Substitutions in a nanobody against the Obg OCT domain

Target, the OCT domain of GTPase Obg from Mycoplasmopsis synoviae: KEINYEPDFVIQKMNQNHFKVTGKKIEELVLKIPINTFDNLMRFNNILKKIGVWEALIKRDIQKGDLVEIYQHKFEWEE

Starting nanobody (VHH): EVKLVESGGGLVQPGGSLRLSCAASGFTFSYSFMGWYRQTPGKQRDLVADISSEGSTNYGDSVKGRFTISRDNTKNTVYLQMNSLKPEDTAVYYCARHAIGASGVYPYWGQGTQVTVSS

Predicted structure:
């Protein structure tokens, strides 16, 4: 009998400069917070940091200038 | 190197119009949140307008209905159309790029362009 856990997020390295972030928790975040104002951008960033996405990207050796794709959103990594 | 160069400032009479431009380089413009801020001596920089990478706009209360922020991703340029200018709009206007990352969200600033509204 196996118990399968769905991870909060998954990071895929699409190529040398491109990381894709998916997962149920991330999808819910993207649906709840429209990234249309500075305040919402700050909220989005703070939640991703709290969940551990940025730390996981750093552990994957992400570099300044690399593309981070989170569903429809694209960001250029800044340390 | 992130570079933001504002232009289009000047002296204008109340009720007049100006269009500010900000030429951007050193980053992927189409992915970036951009904004305009303004500052008078002795005060903090205030948000005038911001525009998302997807074109959504937001304005400070004092300029809503009079100012329009826009972007041209083919020219790596953000604009601020300022109509119905008032003496209270007199300030140095700064273009901003809002960076996102592990350290938080913080702006990169241009050098600023002076707008003076005086009769």
């Amino acid at each position: 009998k196996e118990i399968n856990y769905e991870p909060d997020f998954v990071i895929q390295k699409m190529n040398q400069n491109h990381f894709k972030v998916t997962g149920k928790k991330i999808e819910e975040l993207v649906l709840k917070i429209p990234i249309n104002t500075f305040d919402n951008l700050m909220r989005f960033n703070n939640i991703l940091k709290k969940i551990g996405v940025w730390e996981a990207l750093i552990k994957r050796d992400i570099q300044k200038g690399d593309l981070v794709e989170i569903y429809q959103h694209k960001f250029e990594w800044e340390e | 190197e992130v570079k933001l160069v504002e232009s289009g400032g000047g002296l204008v009479q109340p009720g007049g119009s100006l269009r500010l431009s900000c030429a951007a380089s050193g980053f992927t413009f189409s992915y970036s949140f951009m904004g305009w801020y303004r500052q008078t001596p002795g005060k903090q920089r205030d948000l005038v307008a911001d525009i998302s990478s997807e074109g959504s706009t937001n304005y400070g209360d004092s300029v809503k209905g009079r100012f329009t922020i826009s972007r041209d991703n083919t020219k790596n340029t953000v604009y601020l159309q300022m109509n119905s200018l008032k003496p209270e709009d007199t300030a140095v206007y700064y273009c901003a790029r809002h960076a996102i990352g592990a350290s938080g969200v913080y702006p990169y600033w241009g050098q600023g362009t002076q707008v003076t509204v005086s009769s």

The target site combines a largely hydrophobic helical surface (F38, L41, M42, N45, W54), a neighbouring loop (I35 to T37), and a strand and acidic tail (K74 to E79). Numbering is sequential along each chain, not by an antibody scheme. All structures, and all judgments of whether binding rises, falls or holds, are computed rather than measured. Each step modifies the best design so far, called the reference.

1. Q: Binder S56, in CDR2, rests against target N36. Is the S56D variant a weaker or stronger partner for the target?

A: Neither, by prediction, so the reference stays. Aspartate keeps the N36 contact, suggesting that either small polar side chain suits this spot.

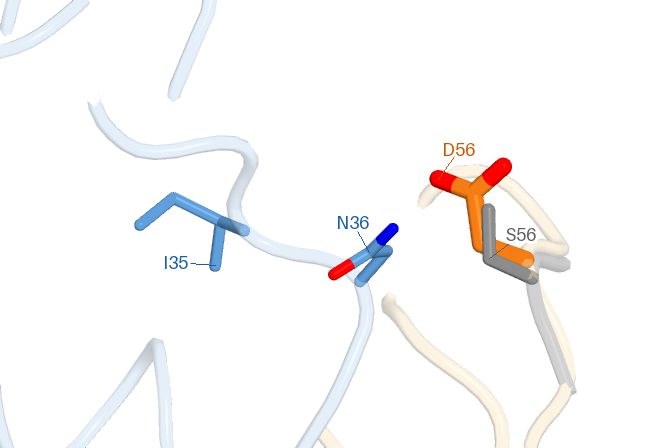
S56D beside target I35 and N36, with the old side chain gray, the new one orange and target residues blue. In every panel, a dashed line is a polar contact in that particular model; some don't hold up in repeat predictions, and the text doesn't count them.

2. Q: Binder F27 in CDR1 grazes target E76, and binder S103 in CDR3 grazes target E79. After F27Y/S103P, does the binder attach better?

A: No, it is predicted to attach less well, and the pair is dropped. No reliable bound arrangement emerges. Proline may restrict CDR3 unfavorably, but neither substitution is isolated.

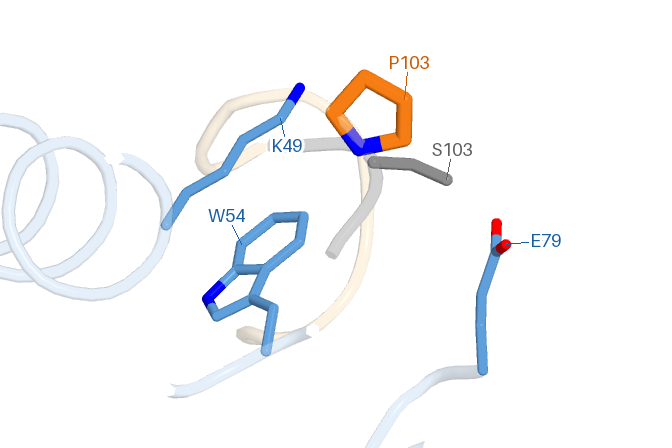
S103P with target K49, W54 and E79.

3. Q: Does F27N, replacing the same binder ring near target E76, leave the target bound more firmly than the reference does?

A: No, about as firmly in the model, and F27 stays. Asparagine finds no steady partner. Target E76 trades a backbone hydrogen bond with binder T28 for one with I100. Binder Y106 reaches target E78, while contacts with target I35 and T37 are lost. These shifts may cancel out.

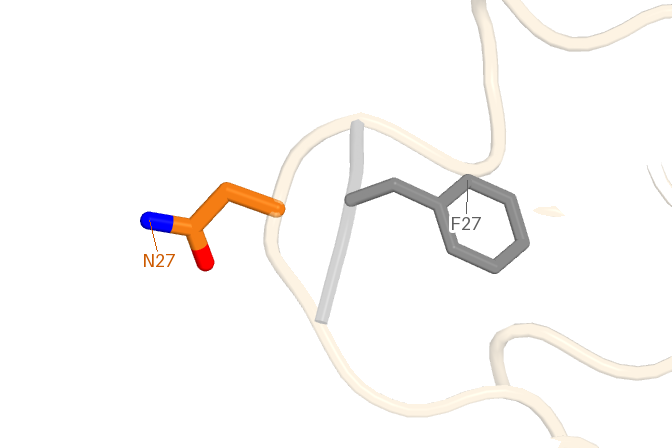
F27N, with the old binder laid onto the new pose and no target residue close enough to draw.

4. Q: Binder T28 hydrogen-bonds to target E76, binder S56 touches target N36, and binder R97 forms salt bridges with target E76 and E78. Is T28I/S56T/R97Q a weaker or stronger partner?

A: Weaker, the prediction suggests, so the reference stands. The variant cannot be placed with confidence. Removing a hydroxyl and a positive charge facing glutamates is a plausible cause, though the individual effects are unknown.

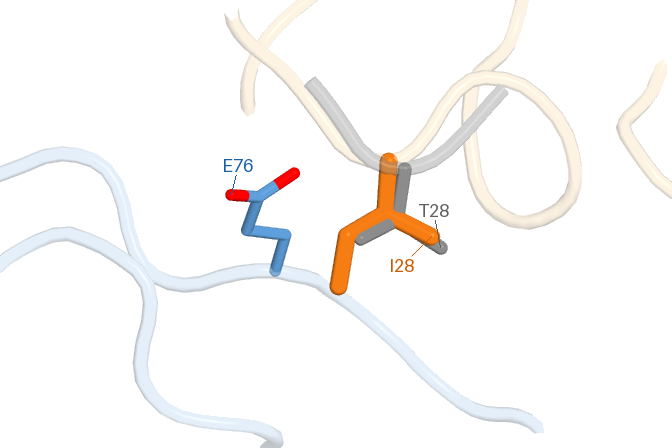
T28I beside target E76.

5. Q: Binder F33, in CDR1, lies against target I35, N36, T37 and L41, while binder S103 skims target E79. Does F33Y/S103K make the binder attach better?

A: No, computed attachment is poorer, and neither is kept. With no dependable pose, contacts cannot explain why. The added hydroxyl may fit badly in the ring's close surroundings, but the lysine could also be responsible.

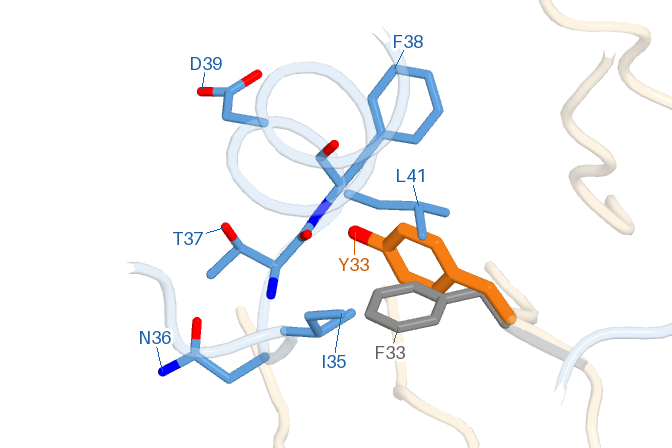
F33Y laid onto the earlier design's pose, among target I35 to D39 and L41.

6. Q: In CDR3, binder H98 contacts target F38. Binder A102 touches target W54 and W77, and its backbone hydrogen-bonds to target K49. Does H98G/A102P leave the target held more firmly?

A: Yes, more firmly by prediction, and this becomes the reference. P102 keeps alanine's contacts and adds target I58 and E79. G98 only brushes the target, but binder Y37 and D50 now meet F38. Proline may brace the loop while glycine makes room; either could account for the gain.

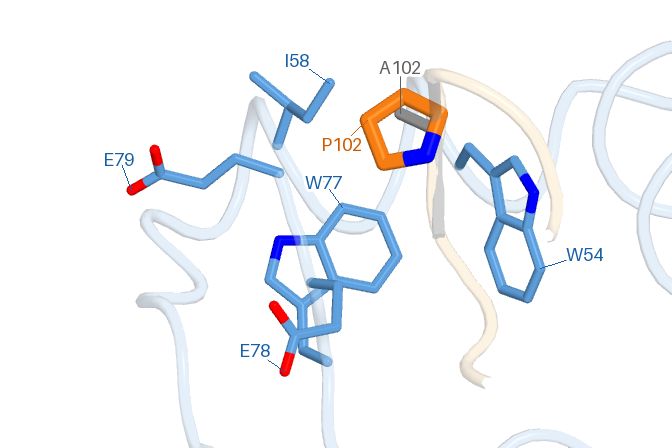
A102P among target W54, I58 and W77 to E79.

7. Q: Binder G98 lightly touches target F38 and L41, and binder P102 sits against target W54, I58, W77 and E79. Is G98D/P102A a weaker or stronger partner?

A: Far weaker, according to the computation, and it is discarded. No convincing complex forms. Since the starting design accommodates A102, suspicion falls mainly on placing aspartate's charge beside hydrophobic residues.

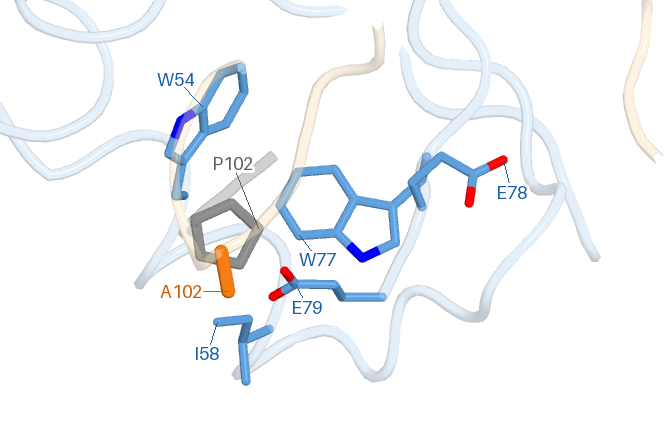
P102A with target W54, I58 and W77 to E79.

8. Q: The backbone of binder G101, in CDR3, hydrogen-bonds to target N45 and W54. After G101Y, does the binder attach better than before?

A: No, it is expected to attach less well, so glycine stays. Tyrosine makes only glancing contact with target N45, W54 and E78. Binder R97 gains contact with E78, but binder S103 and Y108 lose hydrogen bonds to the target's tail. A bulky side chain probably prevents the backbone's close approach.

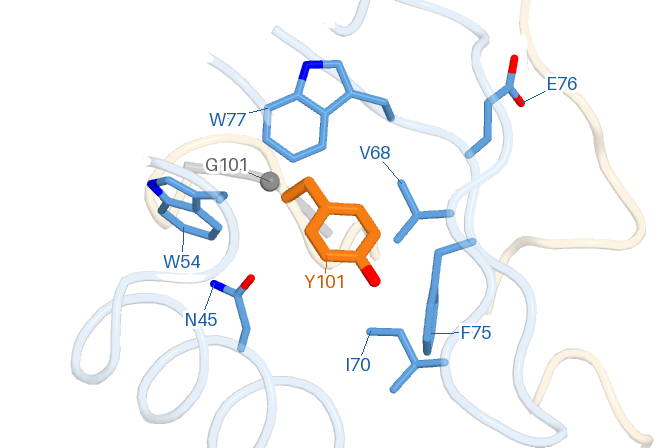
G101Y amid target residues including N45, W54, F75 and W77.

9. Q: Binder E54, in CDR2, just reaches target Q72 and H73, while binder G101 bonds to target N45 and W54. Does E54I/G101L leave the target bound more firmly?

A: No, far less firmly in the prediction, and the reference is unchanged. There is no trustworthy pose. Crowding at binder position 101 would agree with step 8, although E54I may contribute.

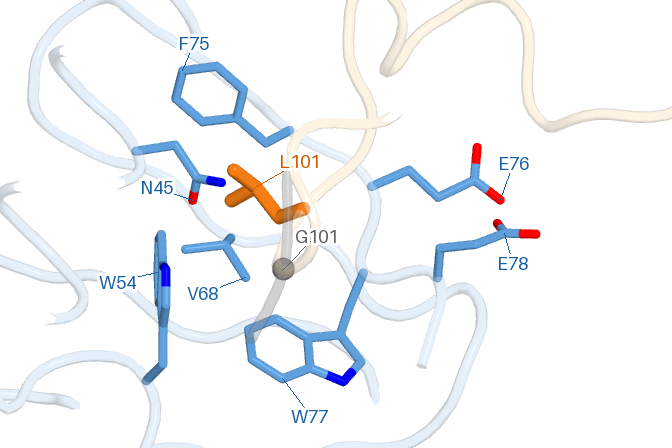
G101L with target N45, W54, V68 and F75 to E78.

10. Q: Binder G35, in CDR1, makes only faint contact with target F38. Is the G35L variant a weaker or stronger partner?

A: Stronger, it appears from the model, and L35 joins the reference. Leucine packs against target F38, as binder V105 now does again. Filling space beside that ring with a nonpolar side chain likely outweighs the contacts lost by binder Y37, D50 and P102.

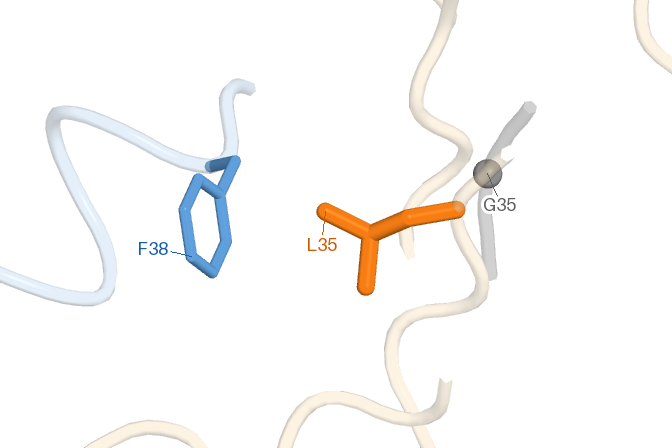
G35L next to target F38.

11. Q: Binder V105, in CDR3, leans on target F38 and M42. With V105P, does the binder attach better?

A: No, predicted attachment is about as before, and valine remains. Proline touches the same residues, and binder P102 regains target E79. Either compact nonpolar side chain seems adequate for this patch of helix.

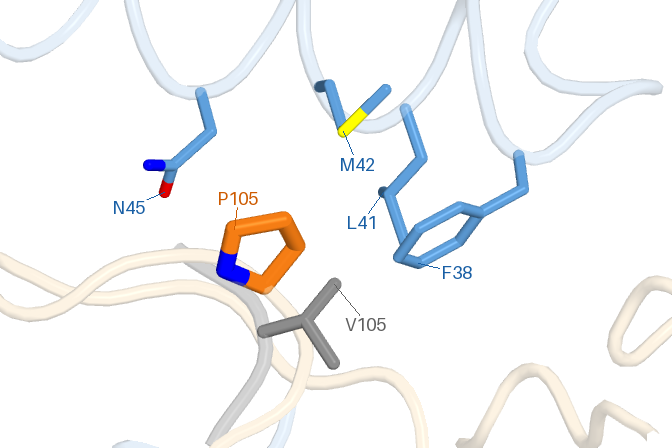
V105P facing target F38, L41, M42 and N45.

12. Q: Binder Y106, in CDR3, scarcely reaches target E79. Does Y106N leave the target held more firmly than the reference does?

A: No, just about as firmly by computation, so it is not carried forward. Asparagine has no lasting target contact, though binder S103 gains a hydrogen bond to the backbone of target E79. The tyrosine ring apparently contributes little.

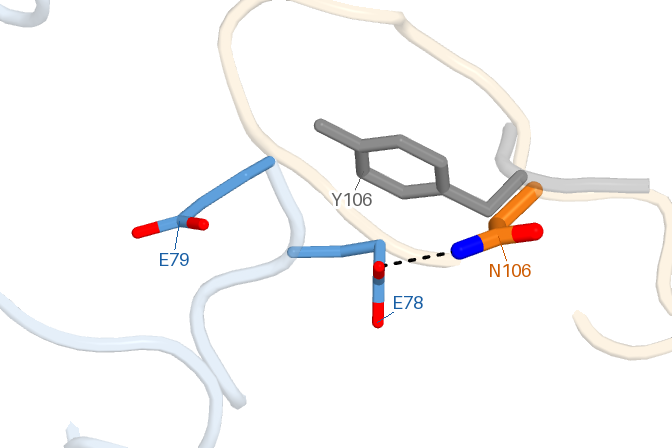
Y106N near target E78 and E79.

13. Q: Binder F33 covers target I35 to F38 and L41, binder G101 bonds to target N45 and W54, and binder P102 meets target I58 and W77. Is F33I/G101S/P102A a weaker or stronger partner?

A: Much weaker, the model indicates, and the set is dropped. No bound arrangement is reliable. Losing aromatic packing, glycine's close fit and proline's rigidity could each matter, but this step cannot separate them.

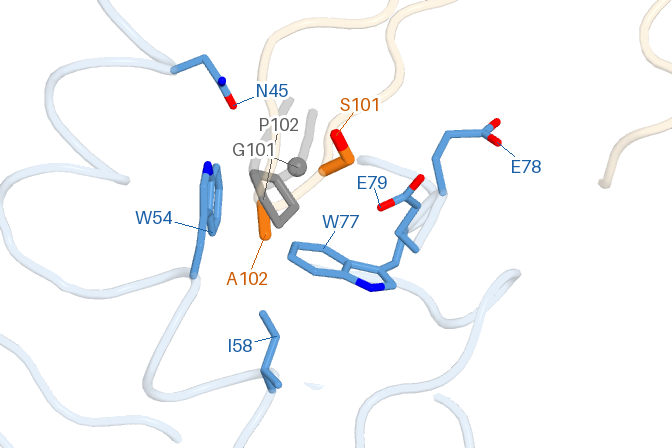
P102A and G101S with target N45, W54, I58 and W77 to E79.

14. Q: Binder I100, in CDR3, contacts target L41, N45, W54 and F75. Binder F27 and Y106 graze target E76 and E79, respectively. After F27N/I100P/Y106M, does the binder attach better?

A: Yes, it is predicted to attach better and becomes the reference. P100 nestles against target L41, F44, W54 and F75, M106 reaches target F38, and the N27 backbone hydrogen-bonds to target E76. Binder T28 gains packing along target K74 to E76, while binder Y31 and D50 lose contacts. Since F27N alone is neutral in an earlier background, the hydrophobic fit of P100 or M106 is a plausible but unisolated cause.

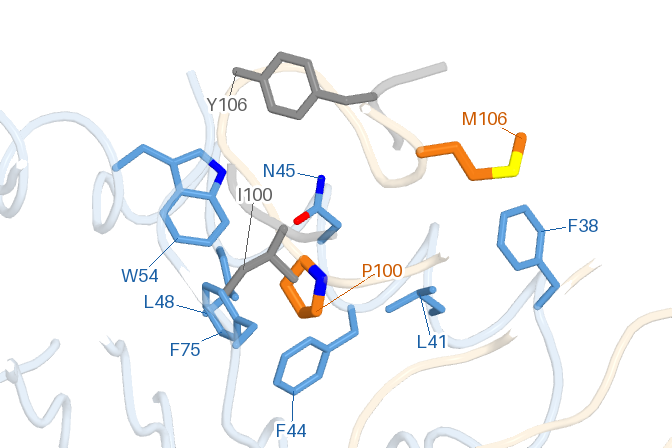
I100P and Y106M among target residues including F38, L41, F44, W54 and F75.

15. Q: Binder A99, in CDR3, brushes target L41 and F75. Does A99L leave the target bound more firmly?

A: No, less firmly in the model, so alanine stays. Leucine packs against target F75 with no contacts lost elsewhere, so the contacts do not explain the decline. The larger side chain may strain the loop.

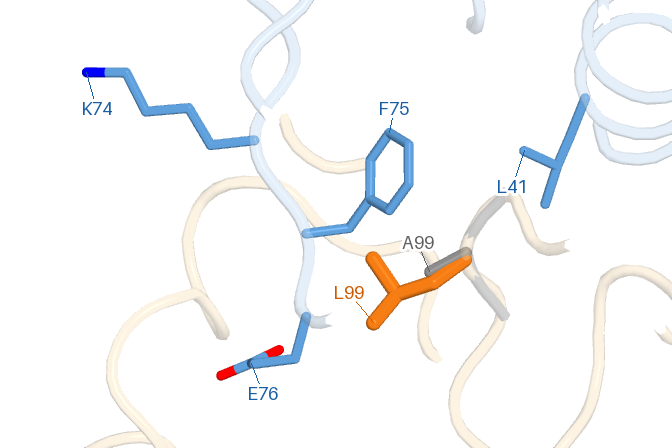
A99L beside target L41 and K74 to E76.

16. Q: Binder P100 rests on target L41, F44, W54 and F75. Is the P100L variant a weaker or stronger partner?

A: Weaker, by prediction, and proline is retained. Leucine gains target N45 but loses W54. Binder N58 gains a hydrogen bond to target N36, yet binder S52 loses N36, T28 loses target K74, and R97 loses its salt bridge to target E76. Proline's compact ring may seat the loop in a way that supports these other contacts.

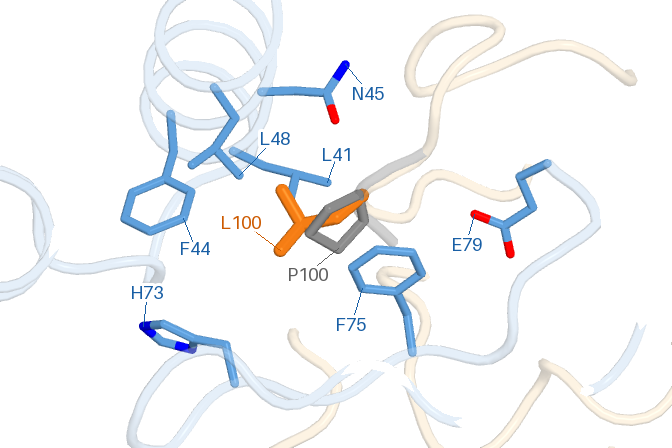
P100L with target residues including L41, F44, N45 and F75.

The best design overall comes from step 14 and carries F27N/G35L/H98G/I100P/A102P/Y106M. It is predicted to be far better than the start, with a confidently modelled interface.

Final nanobody: EVKLVESGGGLVQPGGSLRLSCAASGNTFSYSFMLWYRQTPGKQRDLVADISSEGSTNYGDSVKGRFTISRDNTKNTVYLQMNSLKPEDTAVYYCARGAPGPSGVMPYWGQGTQVTVSS

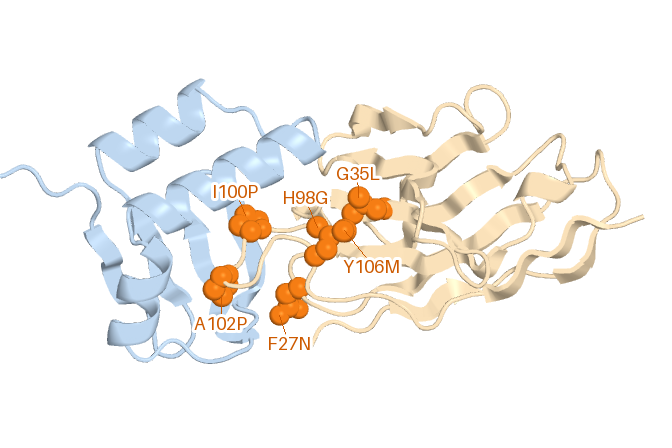
The whole final complex, with the target pale blue, the binder pale orange and side chains that differ from the start as orange spheres.

On the target's helical surface, the predictions favor closely fitted nonpolar side chains. Binder F33, L35, V105 and M106 surround target F38, and L35 improves the design on its own. In CDR3 they favor small residues at 98 and 99, followed by P100, G101 and P102. The prolines pack against the target's aromatic residues, while the glycine backbone hydrogen-bonds to target N45 and W54.

Along the target's acidic end, they favor hydrogen-bonding partners and a positive charge. Binder T28, R97 and the N27 backbone engage target E76, binder Y108 engages E78, and binder S103 meets the E79 backbone. Some variation is tolerated in the binder, including aspartate at 56, proline at 105 and asparagine in place of Y106.

The predictions disfavor bulk at binder position 101 and leucine at 99 or in place of P100. Aspartate at 98, proline or lysine at 103, and replacements of T28, F33 or R97 also look risky, although that evidence comes only from combined substitutions.